Researcher: The target is a lysozyme inhibitor LprI family protein from Gammaproteobacteria, possibly a single domain: MRNIVILITFLSFQSMADVKDEDCFNKQYLPEINNCFNNKLSINRGNLEKEYKKLETYLSNSQDHKKYLEDIIKNKQEWEKVTNDFCKLESYFVEEKTITHKIQFNQCMDRKIKHQILEVTNLYGIVSSMM

The starting minibinder is: SLSREEIISLRDEAKEIIDIIQAALAEAYEAKRKENTPETTGTLASLQILKLAVLEIKEKLEAML

Modelled complex:
Amino acid sequence: MRNIVILITFLSFQSMADVKDEDCFNKQYLPEINNCFNNKLSINRGNLEKEYKKLETYLSNSQDHKKYLEDIIKNKQEWEKVTNDFCKLESYFVEEKTITHKIQFNQCMDRKIKHQILEVTNLYGIVSSMM
Amino acid sequence: SLSREEIISLRDEAKEIIDIIQAALAEAYEAKRKENTPETTGTLASLQILKLAVLEIKEKLEAML
């Protein structure tokens, strides 16, 4: 049961959000590659916001956790800034006003957001089991 | 000044190079899946960047036609 639940959750998460980078890079034209990453990023940004909303809603139901919720929201904002700055560094070597730069920056952001979805999901699991 | 025939030839050469890169990408994705290291990550990233650069050249040549 537990292993089946973990596997199903992992597969569902990947199935809903995970068009692979390889699938995007199989496209024959830059606009198609760009659109592929834009779609991946849009979906994963939405999923990350949903995961944060689950955590925030759970915590907002109790006055006892107001400071903890405030710290989570602050951490979310700091993570967004640090991540955006990192992806600017990763895409530094490509001219900023090009479709190629947009693709590389968005690929980086998508990867970071996918990782963060897992982290916030794990955090929700911890919080919900201990409260 | 490049002729139309020369532009077509260069575009076709870019397409052939992209096909070679695409085959190498398939191998690099598999290598990274099997062993996730800085080396396999760097190889994959380098090939991705190379494909985008050659695609940009191909598309600029196509725009000249």
């Amino acid at each position: 049961m537990r292993n089946i639940v973990i596997l199903i959750t992992f597969l569902s998460f990947q199935s809903m959000a995970d068009v692979k980078d390889e699938d995007c890079f199989n496209k024959q034209y830059l606009p198609e590659i760009n659109n592929c990453f834009n779609n991946k990023l849009s979906i994963n940004r939405g999923n990350l916001e949903k995961e944060y909303k689950k955590l925030e809603t759970y915590l907002s139901n109790s006055q006892d956790h107001k400071k903890y919720l405030e710290d989570i929201i602050k951490n979310k904002q700091e993570w967004e800034k640090v991540t955006n700055d990192f992806c600017k560094l990763e895409s530094y070597f490509v001219e900023e006003k090009t479709i190629t730069h947009k693709i590389q920056f968005n690929q980086c952001m998508d990867r970071k957001i996918k990782h963060q979805i897992l982290e916030v999901t794990n955090l929700y699991g911890i919080v919900s089991s201990m409260m | 000044s490049l002729s139309r025939e020369e532009i077509i030839s260069l575009r076709d050469e870019a397409k052939e190079i992209i096909d070679i890169i695409q085959a190498a990408l398939a191998e690099a994705y598999e290598a990274k899946r099997k062993e996730n290291t800085p080396e396999t990550t760097g190889t994959l990233a380098s090939l991705q960047i190379l494909k985008l650069a050659v695609l940009e050249i191909k598309e600029k040549l196509e725009a000249m036609l």

How does it sit?

Modeller: Every structure and outcome here comes from computation rather than experiment. Binder helix 2 sets Leu52 against target Phe25, Ile33, Thr100 and Ile103, and Leu55 against target Leu30. Its Gln48, Lys51 and Glu59 add hydrogen bonds. From helix 1, Gln22 hydrogen-bonds to target Asn26, while Tyr29 and Arg33 meet target Glu22.

Researcher: What do the binder mutations p.Thr37Asp and p.Glu59Met do?

Modeller: They are predicted to be harmless but no improvement, so the start remains the incumbent. Loop position 37 makes no lasting contact either way. Met59 trades a hydrogen bond to target Leu30's backbone for contact with target Ile99, while still touching Leu30.

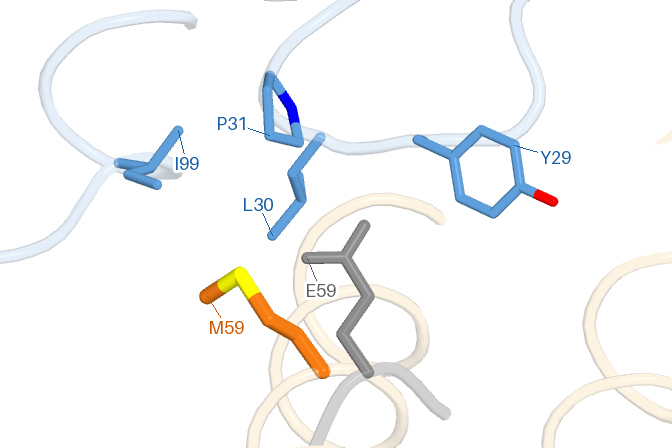
p.Glu59Met, old side chain gray and new orange, with target Tyr29, Leu30, Pro31 and Ile99 in blue. Only one of the repeated predictions is pictured each time, with dashes for its possible hydrogen bonds; some don't hold up in repeat predictions, and the text doesn't count them.

Researcher: And p.Lys51Glu with p.Glu62Arg?

Modeller: This candidate is predicted to be very harmful, with no reliable placement. Lys51 donates hydrogen bonds to the target backbone at Phe25 and Lys27, which glutamate's side chain cannot do. Glu62, along helix 2, only grazes target Tyr29.

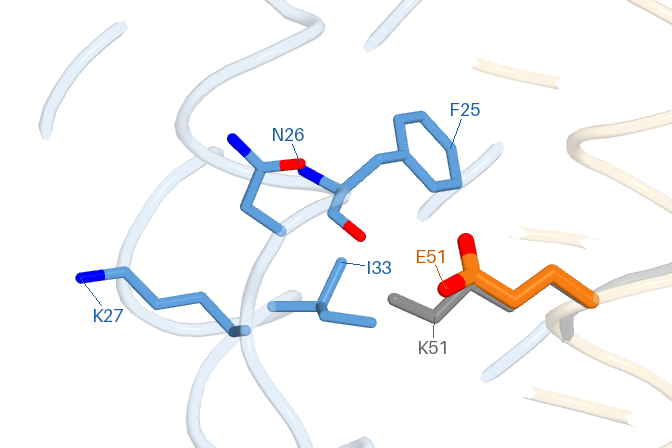
p.Lys51Glu overlaid on the incumbent's pose, with target Phe25 and Lys27.

Researcher: What about p.Gln22Asp and p.Leu52Trp?

Modeller: Very harmful, by prediction, and the docking becomes uncertain. Tryptophan may be too bulky for Leu52's hydrophobic site, and aspartate too short to reach target Asn26.

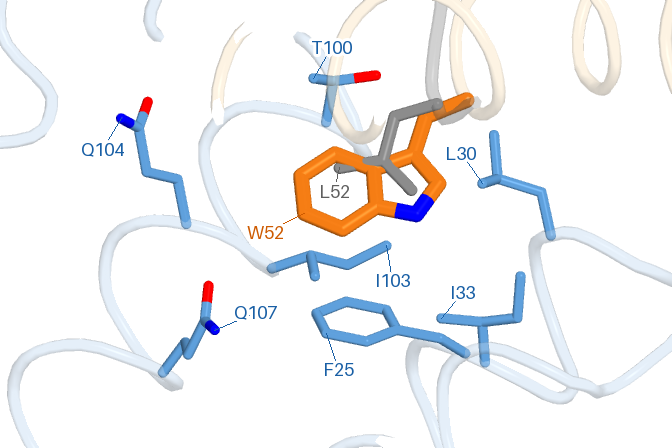
p.Leu52Trp among target Phe25, Ile33, Thr100 and Ile103.

Researcher: How about p.Lys51Phe with p.Glu59Met?

Modeller: The pair is predicted to be helpful and enters the incumbent. Both positions give up backbone hydrogen bonds: Phe51 lies against target Phe25 and Ile33, and Met59 against Leu30. Binder Lys15, Ile18 and Asp19 now engage target Gln28, though Gln22 loses its original bond to target Asn26. Covering hydrophobic surface plausibly helps, but neither mutation appears alone.

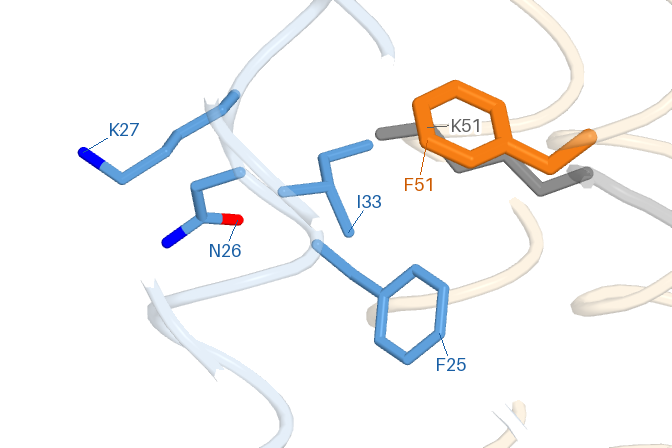
p.Lys51Phe beside target Phe25, Lys27 and Ile33.

Researcher: Then p.Leu52Phe and p.Glu56Ala?

Modeller: They are predicted to be very harmful, leaving no dependable pose. Leu52 nestles in the target's hydrophobic patch, where a rigid ring may not fit. Glu56, on helix 2, merely brushes target Leu30 and Thr100.

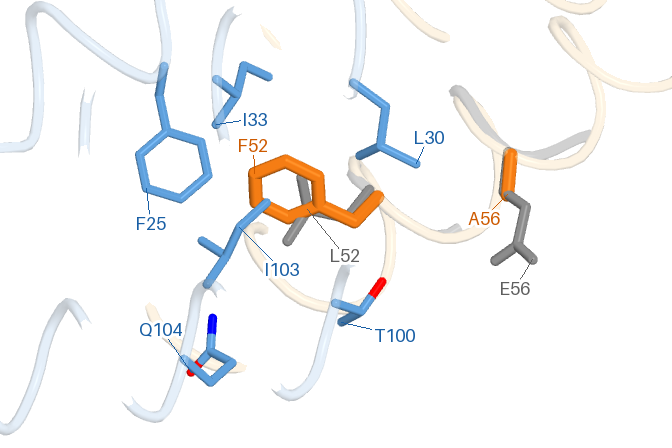
p.Leu52Phe and p.Glu56Ala overlaid on the incumbent's pose, with target Phe25, Leu30 and Thr100.

Researcher: What follows from p.Lys15Gln and p.Gln48Ser?

Modeller: A strongly harmful effect is predicted, and the placement is unresolved. In the incumbent, Lys15 on helix 1 hydrogen-bonds to target Gln28, while Gln48 touches target Phe25 and bonds to Gln107. Serine probably lacks that reach.

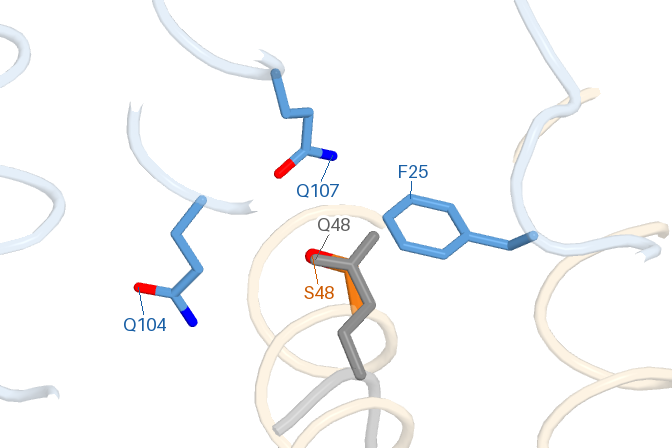
p.Gln48Ser near target Phe25, Gln104 and Gln107.

Researcher: And p.Phe51Gln with p.Glu56Lys?

Modeller: That is predicted to be very harmful, without a trustworthy complex. Glutamine removes the ring covering target Phe25 and Ile33, a plausible cost, though the charge reversal at binder position 56 may contribute.

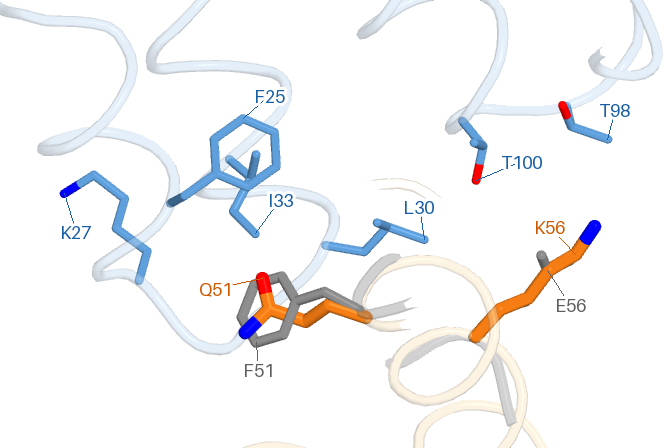
p.Phe51Gln and p.Glu56Lys overlaid on the incumbent's pose, with target Phe25, Leu30 and Ile33.

Researcher: How do p.Arg33Glu and p.Leu55Glu fare?

Modeller: Together they are predicted to be severely harmful, and no clear pose emerges. Arg33's salt bridge with target Glu22 would give way to like charges. Replacing Leu55, which rests against target Gln28 and Leu30, probably also puts a charge on greasy surface.

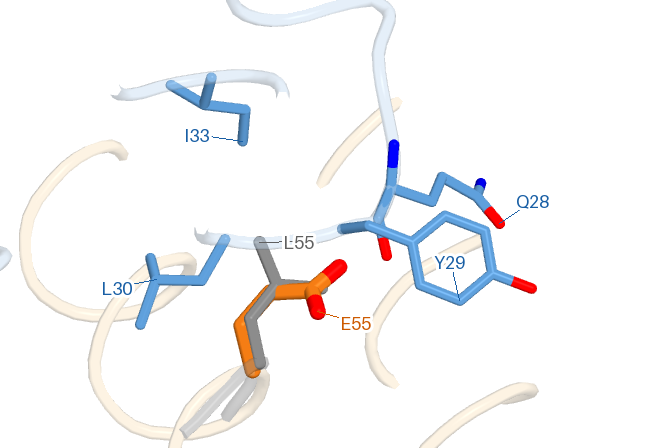
p.Leu55Glu overlaid on the incumbent's pose, with target Gln28 and Leu30.

Researcher: What about p.Ala26Phe and p.Leu52Tyr?

Modeller: The prediction is very harmful, with uncertain docking. Ala26, on helix 1, only skims target Glu22. Every aromatic tried at binder position 52 accompanies a large loss, suggesting a size or shape limit, although each comes with another mutation.

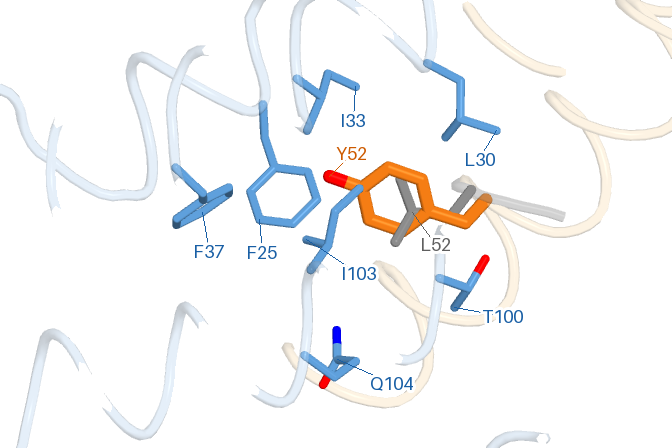
p.Leu52Tyr overlaid on the incumbent's pose, with target Phe25, Ile33, Phe37 and Ile103.

Researcher: And p.Gln22His with p.Gln48Ile?

Modeller: This pair is predicted to be very harmful and cannot be placed reliably. The incumbent's Gln22 hydrogen-bonds to target Gln28 and the backbone of Phe25, Asn26 and Lys27, a network histidine may not reproduce. Isoleucine cannot keep Gln48's bond to target Gln107.

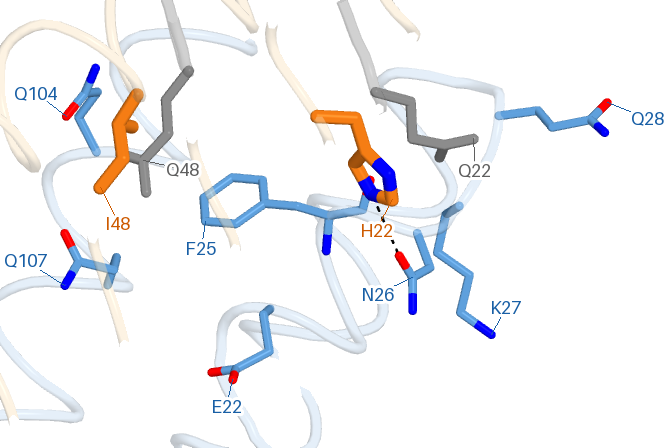
p.Gln22His and p.Gln48Ile with target Phe25, Asn26, Gln28 and Gln107.

Researcher: Suppose p.Gln48Ile comes with p.Arg33Asn instead?

Modeller: It too is predicted to be very harmful, with no settled pose. The likely costs are the hydrogen bond to target Gln107 and the salt bridge to target Glu22, which neutral asparagine cannot form.

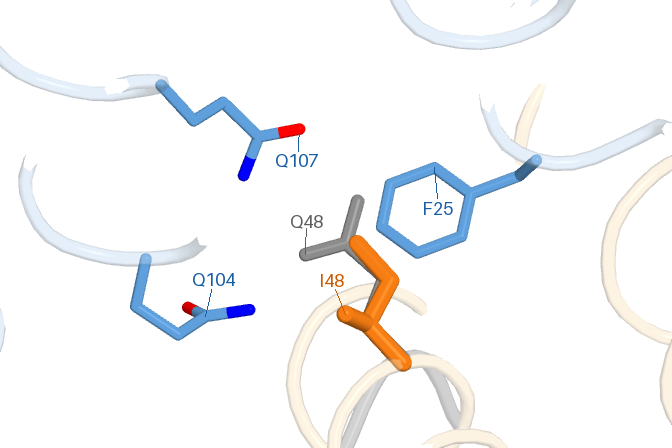
p.Gln48Ile overlaid on the incumbent's pose, with target Phe25 and Gln107.

Researcher: What do p.Tyr29Phe and p.Arg33Val do?

Modeller: They are predicted to be strongly harmful, leaving the arrangement unclear. Binder Tyr29 leans on target Asp21, Glu22 and Phe25. Phenylalanine retains that ring, whereas valine cannot form the salt bridge, perhaps the greater disturbance.

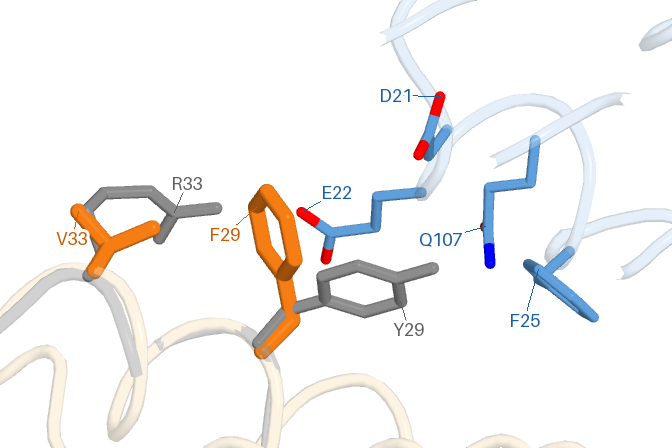
p.Tyr29Phe and p.Arg33Val overlaid on the incumbent's pose, with target Asp21, Glu22 and Phe25.

Researcher: And p.Gln22Glu with p.Arg33Lys?

Modeller: Though conservative, they are predicted to be very harmful, yielding no credible pose. Glutamate lacks the amide hydrogens that Gln22 can offer the target backbone. Lysine keeps the charge but may miss arginine's geometry at target Glu22.

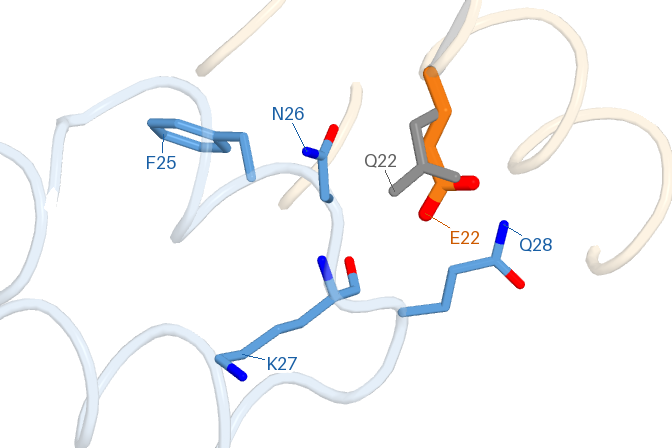
p.Gln22Glu overlaid on the incumbent's pose, with target Phe25, Asn26, Lys27 and Gln28.

Researcher: How about p.Tyr29Phe with p.Lys58Arg?

Modeller: This candidate is predicted to be helpful and becomes the incumbent. Phe29 keeps tyrosine's contacts. On helix 2, Lys58 hardly reaches the target's Tyr29, whereas Arg58 rests against it and hydrogen-bonds to target Gln28's backbone. Binder Lys15 loses its bond to Gln28. Arginine's longer reach may explain the gain, though its effect is not isolated.

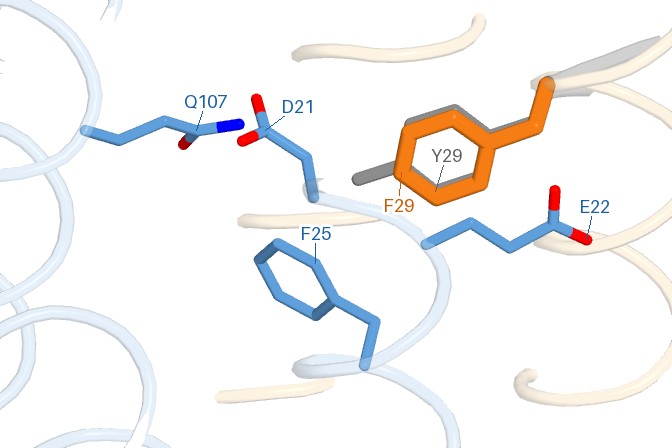
p.Tyr29Phe beside target Asp21, Glu22 and Phe25.

Researcher: Then p.Phe29Tyr and p.Arg33Met?

Modeller: They are predicted to be harmful. The restored tyrosine touches target Glu22 but no longer Asp21 or Phe25, and Met33 finds no stable partner. Losing the salt bridge may loosen this end of helix 1.

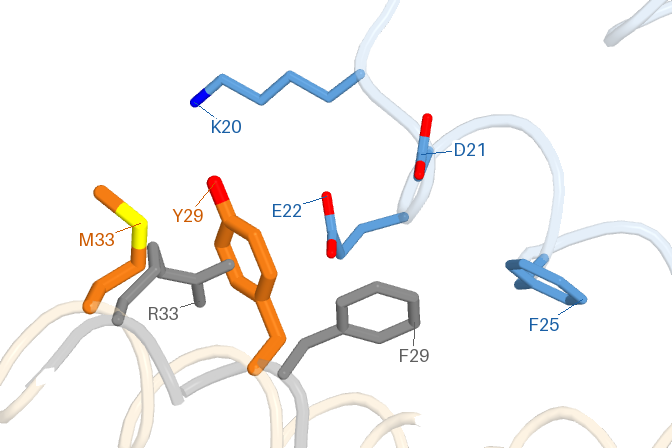
p.Phe29Tyr and p.Arg33Met with target Asp21, Glu22 and Phe25.

Researcher: What about p.Arg58Lys and p.Met59Glu?

Modeller: Reverting both is predicted to be very harmful. Lys58 only grazes target Gln28 and Tyr29. Glu59 regains its backbone bond to target Leu30, but binder Ile18 and Asp19 lose target Gln28, and Gln22 loses its bond to target Asn26's backbone. The two helices' contacts appear to depend on each other.

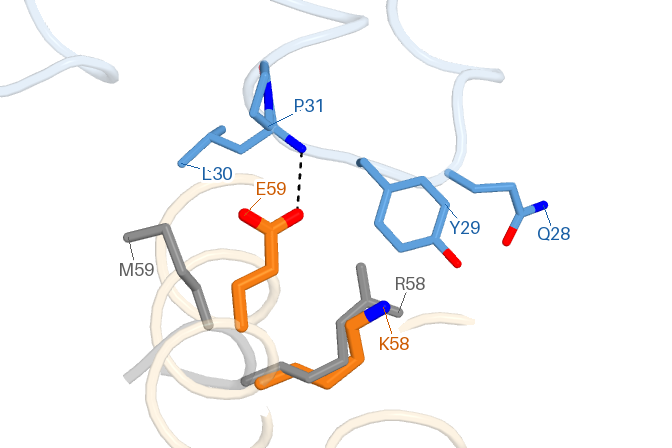
p.Arg58Lys and p.Met59Glu near target Gln28, Tyr29 and Leu30.

Researcher: And p.Gln22Tyr with p.Glu56Ser?

Modeller: Very harmful is the prediction, with no reliable placement. Tyrosine probably cannot fit Gln22's hydrogen-bond network, and serine may fall short of target Leu30, which Glu56 now contacts.

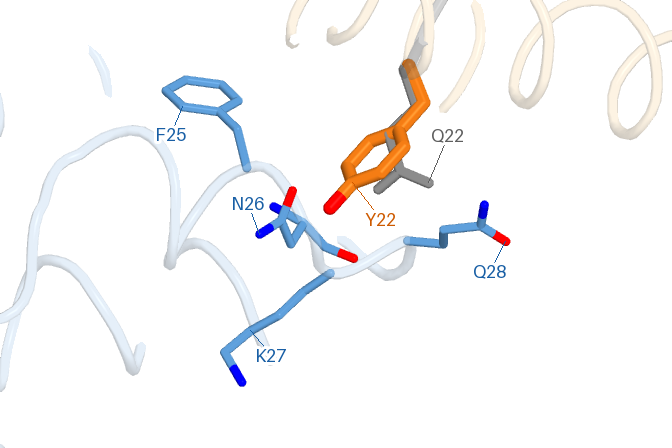
p.Gln22Tyr overlaid on the incumbent's pose, with target Phe25, Asn26, Lys27 and Gln28.

Researcher: What do p.Gln22Ser and p.Ala26Leu do?

Modeller: They are predicted to be severely harmful. Neither new residue holds a target contact, so Gln22's network disappears. Binder Ile18 and Asp19 lose target Gln28, and Gln48 loses target Gln107. Met59's new contact with target Pro31 apparently cannot compensate.

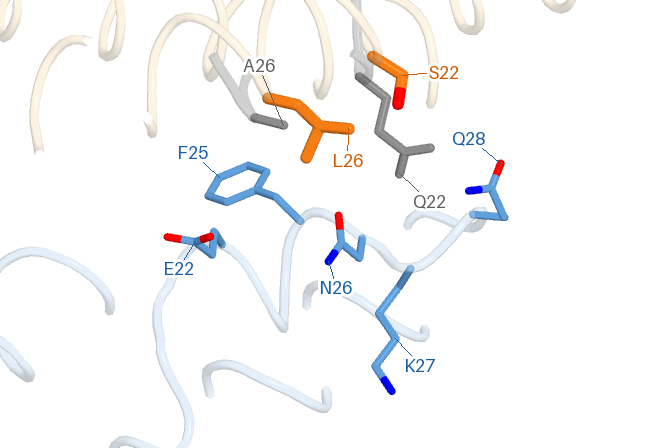
p.Gln22Ser and p.Ala26Leu with target Glu22, Phe25, Asn26 and Gln28.

Researcher: Which design is best overall?

Modeller: The incumbent carrying p.Tyr29Phe, p.Lys51Phe, p.Lys58Arg and p.Glu59Met is predicted to be far better than the start, with a confidently modelled interface. Its sequence is: SLSREEIISLRDEAKEIIDIIQAALAEAFEAKRKENTPETTGTLASLQILFLAVLEIRMKLEAML

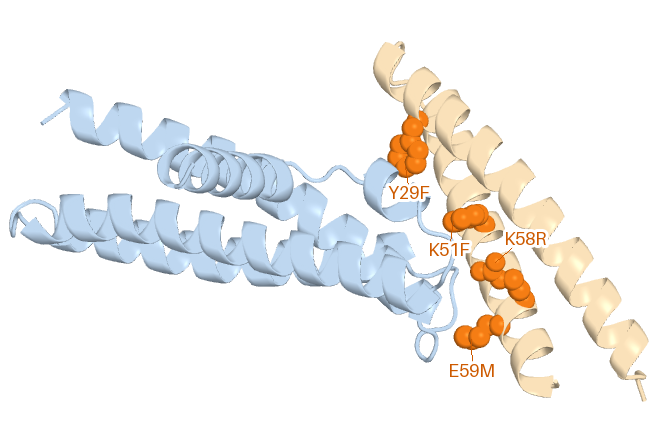
The whole final complex, target pale blue and binder pale orange, with side chains differing from the start as orange spheres.

Researcher: So what does this target want from a binder?

Modeller: The predictions favor a hydrophobic face on helix 2 over the target patch around Phe25, Leu30 and Ile33: phenylalanine at 51, leucines at 52 and 55, and methionine at 59. On helix 1, an aromatic ring at 29 covers target Asp21, Glu22 and Phe25.

Around that core, they favor precise polar partners: binder Gln22 for the target stretch from Phe25 to Gln28, Arg33 for target Glu22, Gln48 for target Gln107, and Arg58 for target Gln28's backbone.

They disfavor aromatics at 52, glutamate or glutamine at 51, an acid at 55, and every replacement tried at 22, 33 and 48, even conservative ones. Because the mutations all come in pairs, each single-position preference remains an inference.